The target is a cyclodeaminase/cyclohydrolase family protein from Halobacteria.

Target sequence: MTLADRTIGEFLENVASNEVTPSGGAVAGISGAMGAALCEMVCIHTLGTEEHADVADEMTDCRDTLAASRRRLLELADDDVRAVDRVQTAFESGDSDRIQKAAKRSTMVPIETAEICLDVVDAAVTVTAKGTQVAVPDAVVGALLAHAALEGSVSTVHANLATIEDPEFVTEMERRAAEMEVAAEEALSQVRANRNW

Starting binder: RKFRPPSKFIIFFIRRLKKLAKKGNKKAEKLAQLLEDFFYTGDEDFLREALEHLDEGSDDFGLSPDVIAVIRRSLERYL

Predicted complex (target, then binder):
């Protein structure tokens, strides 16, 4: 059973519990997916009117990207739960090589979550600039959610790096996280500039 | 900024210590308190004291020397 098969209420109760998972990484995946859905909705509404025919190709591309992002972010939320379970199993095994492998896997999930969230914020720049004006505020909400999910995912990356001993892996993850944060801030600044109020 | 929350690995260690503390392990209780105080406050004095307790009591936590070594190295990166 996936997290997406649960009701929203069930998911939130599972988060707000004594259980280790779902935790912040899974919540970031779900939050990013909600942000993608809001931006996707604006694309759909824009494509549903003839008055925006001049941006139809761009809205179609954004819609398709955002739909794929929404679906992938839901998968990554499940991946996060599984990666954390593997860290627990590795901890219990007492095997340092298994601990290193599990720690790397638990870092790669939030890295990809952040990358997909960046794709959402990037798409939101176009959606807020060219989408139907009455719906643009919902795309701004979507971008804010995806940006928060990106920042939370980067925080998870940095937390997990403390256990990883491979210096080339650590250096590469730090580089990718820093690049994504800079790119996301620039894109969000453009989204805010595109607000119709 | 280099402040980081605990890794998932460190979280499982703290949970182990709390289980041991509930069973009466005073060394585990103290170590869990120091680690939580460090992560709440950012005060390195708590972490430095935690590392001393880790070294003194490592046989009392039911973990292999390899796991203890990973824990120590992981915690040292917060200094």
């Amino acid at each position: 059973m996936t997290l997406a098969d649960r009701t929203i209420g069930e998911f939130l109760e599972n988060v707000a519990s004594n259980e280790v998972t779902p935790s912040g990484g899974a919540v970031a995946g779900i939050s990013g997916a909600m942000g993608a859905a809001l931006c996707e909705m604006v694309c759909i509404h824009t494509l549903g009117t003839e008055e925006h025919a001049d941006v139809a190709d761009e809205m179609t591309d954004c819609r398709d990207t955002l739909a794929a992002s929404r679906r992938r972010l839901l998968e990554l939320a499940d991946d996060d739960v599984r990666a954390v379970d593997r860290v627990q199993t590795a901890f219990e095994s007492g095997d340092s090589d298994r601990i290193q492998k599990a720690a790397k896997r638990s870092t790669m999930v939030p890295i990809e979550t952040a990358e997909i969230c960046l794709d959402v914020v990037d798409a939101a720049v176009t959606v807020t600039a060219k989408g139907t004006q009455v719906a643009v505020p919902d795309a701004v909400v979507g971008a804010l959610l995806a940006h928060a999910a990106l920042e939370g995912s980067v925080s998870t990356v940095h937390a997990n790096l403390a256990t990883i001993e491979d210096p080339e892996f650590v250096t590469e993850m730090e580089r990718r996280a820093a690049e994504m944060e800079v790119a996301a801030e620039e894109a969000l600044s453009q989204v805010r500039a595109n607000r119709n109020w | 900024r280099k402040f980081r929350p605990p890794s998932k690995f460190i979280i499982f260690f703290i949970r182990r210590l709390k289980k041991l503390a509930k069973k009466g392990n005073k060394k585990a209780e103290k170590l869990a308190q120091l680690l939580e105080d460090f992560f709440y406050t950012g005060d390195e004095d708590f972490l430095r004291e935690a590392l001393e307790h880790l070294d003194e009591g490592s046989d009392d936590f039911g973990l292999s020397p390899d796991v203890i070594a990973v824990i120590r190295r992981s915690l040292e990166r917060y200094l």

Every structure and binding outcome here is a computed prediction, with no measured affinity behind it.

What happens when the binder takes P5K, S7V and R73F together? Predicted binding is far weaker. In the starting design, loop residue P5 rests on target A159, S7 hydrogen-bonds to target T163, and R73 in helix 4 forms a salt bridge with target E165. Valine and phenylalanine side chains cannot make those polar interactions, which may explain the loss, but the mutant has no reliable bound structure to inspect. The starting design remains the parent sequence, the one on which new swaps are made.

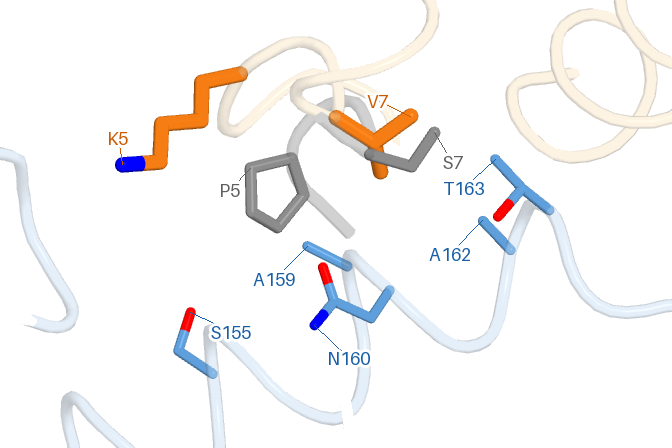
S7V and P5K near target A159, N160 and T163, with old side chains in gray, new ones in orange and target residues in blue. Only one of the repeated predictions is pictured each time, with dashes for its possible hydrogen bonds; the description keeps to bonds found in a majority of the models.

How does K8Y, in the binder's first helix, fare alone? It is predicted to stabilize the complex. Lysine hydrogen-bonds to target S23, touches target V84, and bonds through its backbone to target N160. Tyrosine keeps all of this and also lies against target V20, V87 and N160. Its ring seems to suit the valine-rich surface, while its hydroxyl still offers a polar partner. Y8 joins the parent sequence.

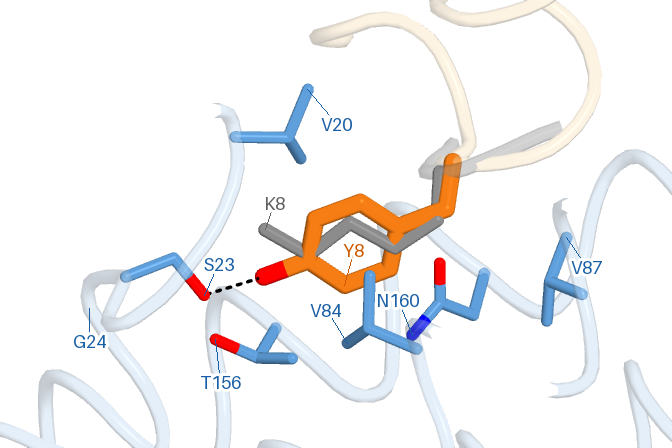
K8Y among target V20, S23, V84, V87 and N160.

What about S74T and R77K in helix 4? Predicted binding is stronger, and both carry forward. S74 hydrogen-bonds to target T163, whereas threonine, with its extra methyl group, packs against target A162 and T163. K77 keeps arginine's contact with target A162 and its bond to the backbone of target I164, gives up touching target E165, and adds a bond to the A162 backbone. Either swap could be improving the fit at this end of a target helix.

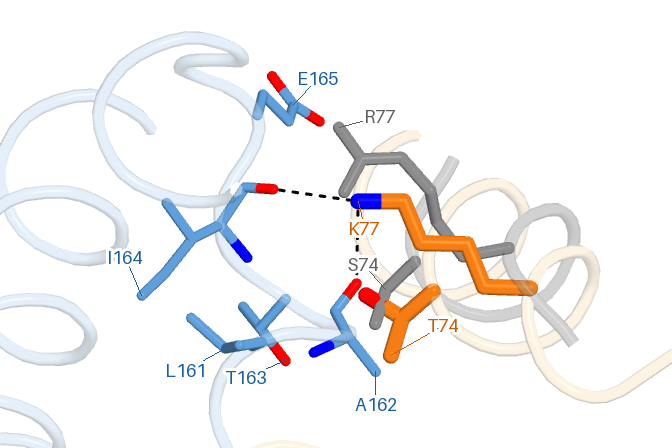
R77K and S74T beside the target stretch from L161 to E165.

Where do R16H, R73K and Y78L lead? The trio is predicted to stabilize the complex and enters the parent sequence. In helix 1, H16 leans on target F91 as arginine does. In helix 4, K73 preserves the salt bridge to target E165, while L78 only grazes target A162, where tyrosine makes fuller contact. Binder T74 gains a hydrogen bond to target T163, which may help, but the swapped residues' own contacts do not explain the gain.

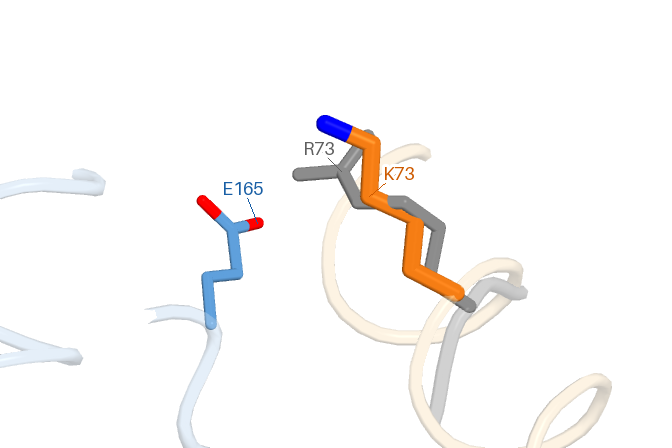
R73K next to target E165.

What comes of pairing P5M with F13L? Predicted binding is stronger, so both are kept. Proline touches only target A159, while the longer, flexible methionine also reaches target S155 and T156. In helix 1, leucine takes over phenylalanine's contact with target F91. Elsewhere, binder I11 meets target V20, and binder D66 meets target S96 while nearing the like-charged target D95. Hydrogen bonds from T74 to target T163 and from K77 to target A162 drop out. Methionine's reach is a plausible cause, though it is not tested alone.

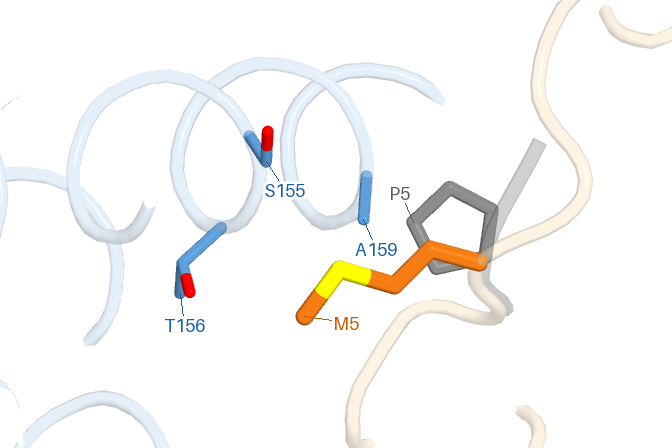
P5M alongside target S155, T156 and A159.

How does the binder respond to M5I, F9M and V70I? These swaps are predicted to destabilize the complex severely and are dropped. In the parent sequence, M5 spans target S155, T156 and A159, F9 nestles among target F91, I99 and T163, and V70 touches target S96. The replacements are all hydrophobic, yet no dependable binding arrangement emerges. Shape probably matters, whether that of the flat ring at 9, the unbranched chain at 5 or the smaller residue at 70.

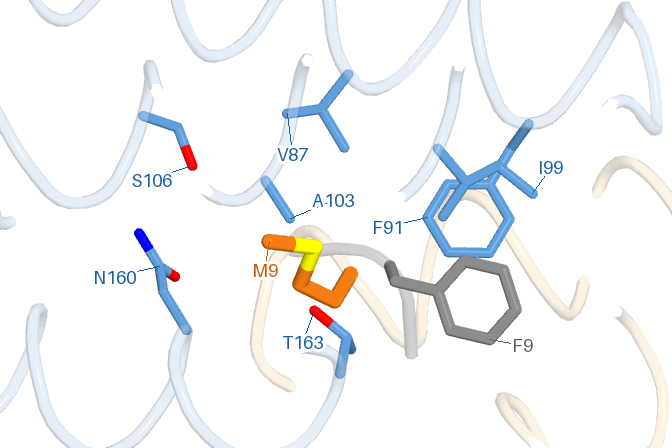
F9M with surrounding target residues, including F91, I99 and T163.

What if helix 1 receives F12S, L13Y and H16W? Predicted binding is much weaker, and the parent sequence stands. F12 covers a largely hydrophobic patch made of target V20, V84, V87, Q88 and F91, and both L13 and H16 touch that same F91. Serine is too small and polar to cover such a patch, and the larger rings might crowd it. This is inference, since the mutant cannot be placed on the target with confidence.

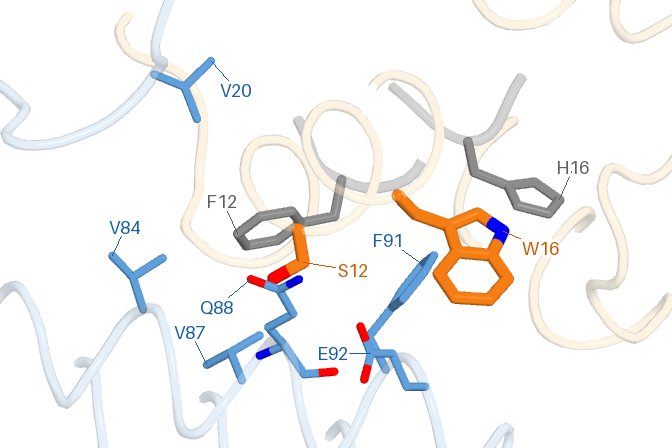
F12S and H16W facing target V20, V84, V87, Q88 and F91.

What is the effect of K18E, K19E and S64T? Predicted binding is about the same, and the swaps are not kept. Binder positions 18 and 19, in helix 1, make no lasting target contact with either charge. In a loop, T64 retains serine's hydrogen bond to the backbone of target G94 and adds some packing there, without evident benefit.

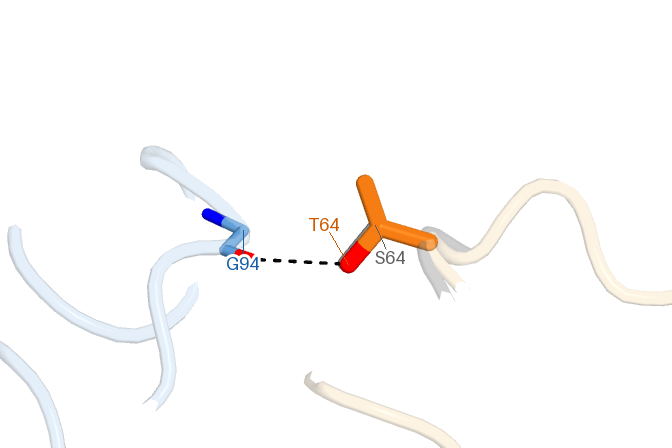
S64T beside target G94.

How do F3I, Y8F and L13K play out? They are predicted to destabilize the complex sharply, leaving no trustworthy bound model, and are discarded. Loop residue F3 has no consistent target contact to lose. Phenylalanine at 8 lacks the hydroxyl that can bond to target S23, and lysine at 13 brings a charge to where leucine meets target F91. Either could be costly, but their effects cannot be separated.

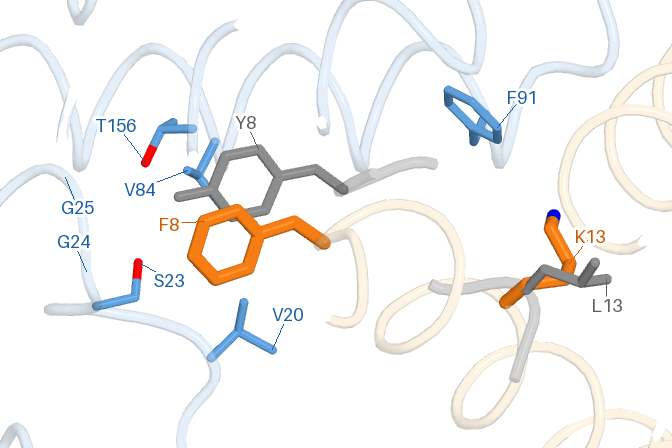
Y8F and L13K near target V20, S23, V84 and F91.

And Y8L with L13S and K77Y? Predicted binding is far weaker, so the parent sequence is unchanged. Leucine at 8 has neither the hydroxyl for target S23 nor the ring that lies on target V84 and V87. Serine at 13 offers target F91 little surface, and tyrosine at 77 removes the amine that bonds to the backbone of target L161 and I164. With the mutant's placement uncertain, all three remain suspects.

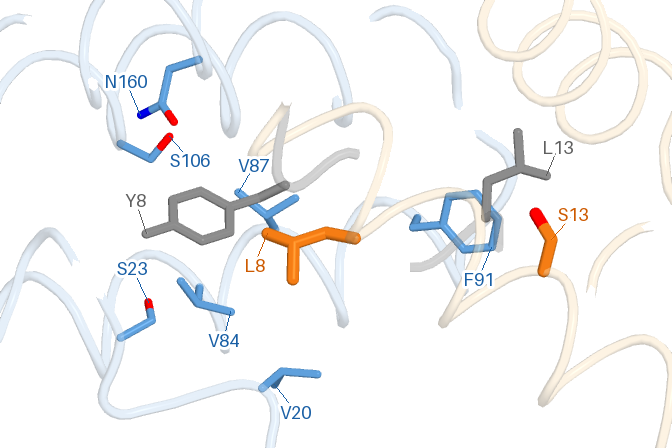
Y8L and L13S near target S23, V84, V87 and F91.

What do I11V and S64T do together? They leave predicted binding essentially level, and neither is adopted. Valine in helix 1 still reaches target V20, so isoleucine's extra carbon appears dispensable. T64 again bonds to and rests against target G94. Binder S7 gains contact with target N160 and T74 bonds to target T163, with no clear net effect.

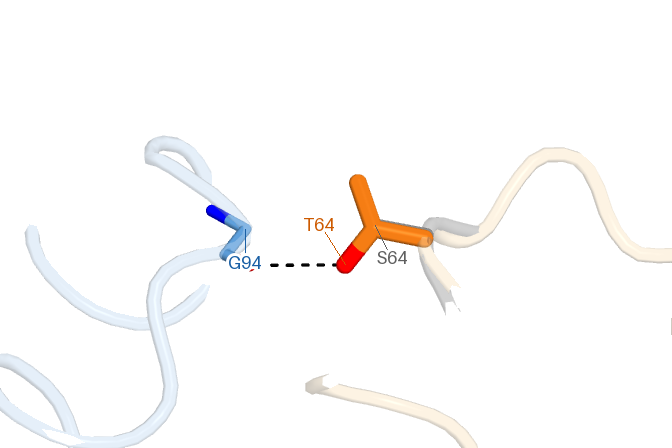
S64T and the neighboring target residue G94.

What if S64T comes with D60S and I71A instead? This mutant is predicted to stabilize the complex and becomes the parent sequence. Neither position 60 in helix 3 nor 71 in helix 4 holds a target contact before or after, and T64 meets target G94 as in the earlier mutants. However, binder D66 now touches target D95 and hydrogen-bonds to both the backbone and side chain of target S96. Since the earlier S64T mutants are neutral, D60S or I71A may help indirectly, perhaps by letting helix 4 settle differently.

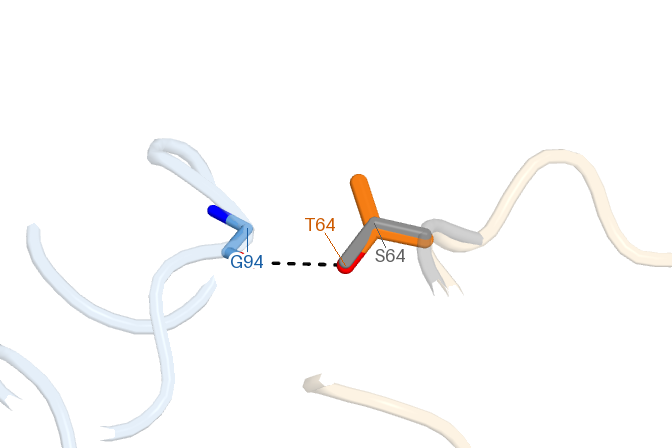
The S64T swap shown with target G94.

Where do R15Y, D66E and K77R take the design? Predicted binding is weaker, and the swaps are set aside. R15 in helix 1 bonds to the backbone of target N18 and lies on target V20, whereas tyrosine merely brushes N18. E66 keeps the backbone bond to target S96 but loses the side-chain bond and the packing on target D95. R77 bonds to the backbone of target A162 in place of L161 and I164, and touches target E165. Any of the lost hydrogen bonds could contribute.

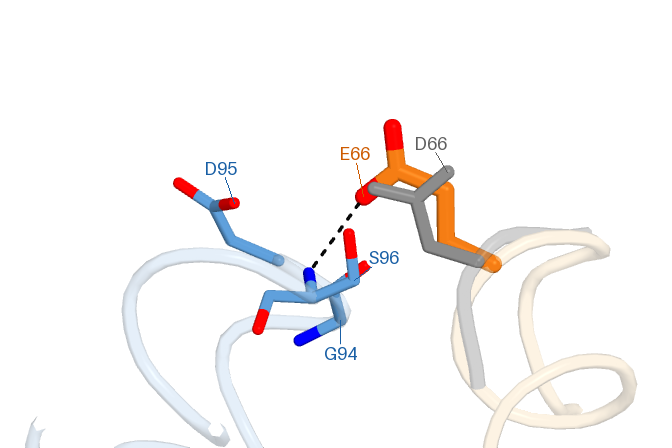
D66E beside target G94, D95 and S96.

How does D66E behave alongside R1S and M5Q? Predicted binding hardly moves, and the parent sequence stays. Position 1 has no persistent target contact either way. Glutamine at 5 still touches target A159 and trades methionine's packing on target S155 and T156 for hydrogen bonds, apparently a fair exchange. E66 here bonds to both the backbone and side chain of target S96. That hints that R15Y or K77R drives the previous mutant's loss.

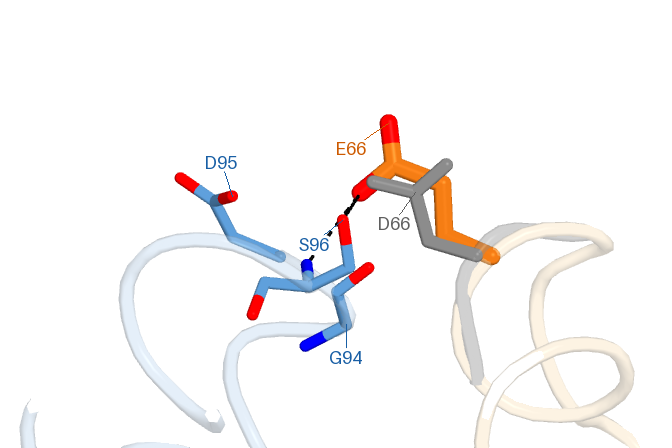
D66E with the target segment from G94 to S96.

What about K22E in helix 1 and G57N in helix 3? Predicted binding is effectively unchanged, and neither carries forward. Old and new residues alike lack a stable contact with the target, which probably explains the indifference.

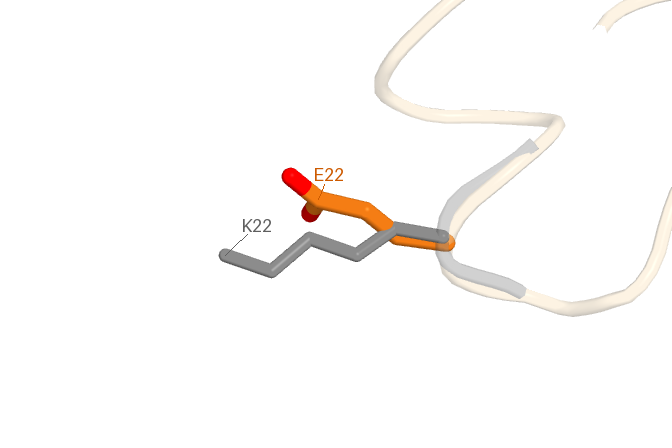
K22E, with no target residue close enough to be drawn.

What follows from F12L, K77E and L78F? The combination is predicted to destabilize the complex greatly and is rejected. L12 keeps contact with target V87, Q88 and F91 but no longer reaches target V20 or V84, and binder Y8 loses target V20 and V87. E77 still touches target A162, but a carboxylate cannot donate lysine's hydrogen bonds to the target backbone. F78 rests on target A162 as leucine does, so the swaps at 12 and 77 are the likelier causes.

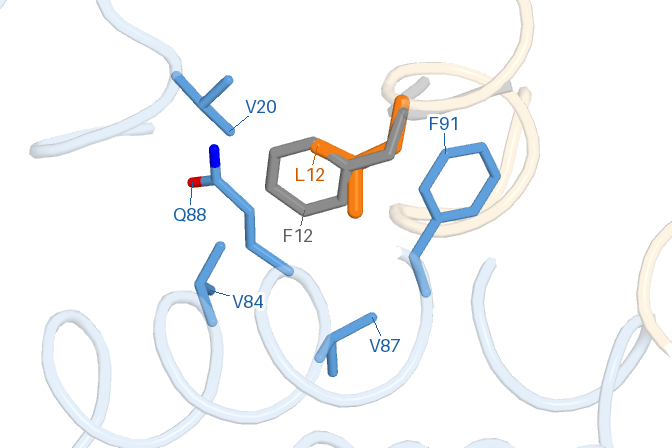
F12L against target V20, V84, V87, Q88 and F91.

The best design overall carries P5M, K8Y, F13L, R16H, D60S, S64T, I71A, R73K, S74T, R77K and Y78L, and its predicted binding is far stronger than the starting binder's, with a confidently modelled interface.

Final binder: RKFRMPSYFIIFLIRHLKKLAKKGNKKAEKLAQLLEDFFYTGDEDFLREALEHLDEGSDSFGLTPDVIAVARKTLEKLL

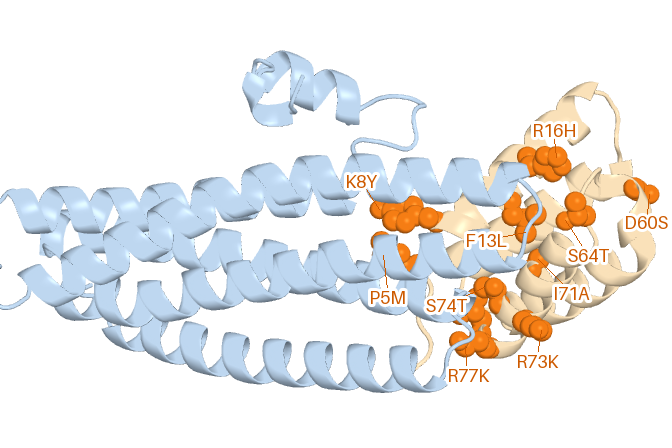
The whole final complex, with the target in pale blue, the binder in pale orange and side chains that differ from the start as orange spheres.

The predictions favor a binder whose first helix lays aromatic side chains across target V20, V84, V87 and F91. Tyrosine at 8 has the clearest support, as the only swap tested alone, and it combines packing with a hydrogen bond to target S23. Around it, the favored designs keep phenylalanines at 9 and 12, leucine at 13 and histidine at 16 against target F91, and arginine at 15 for the backbone of target N18. In the preceding loop, they use a long methionine or glutamine at 5 and a serine at 7 that bonds to target T163.

Toward helix 4, the predicted preferences are more polar: a hydroxyl at 64 for target G94, a carboxylate at 66 for target S96, a positive charge at 73 for target E165, threonine at 74 for target A162 and T163, and lysine at 77 for the nearby target backbone. Binder positions 1, 18, 19, 22 and 57 appear tolerant. Although the evidence comes from combined swaps, the predictions argue against removing the rings at 8, 9 or 12, dropping the hydroxyl at 8, making 13 polar, or replacing the positive side chains at 15, 73 and 77 with aromatic or acidic ones.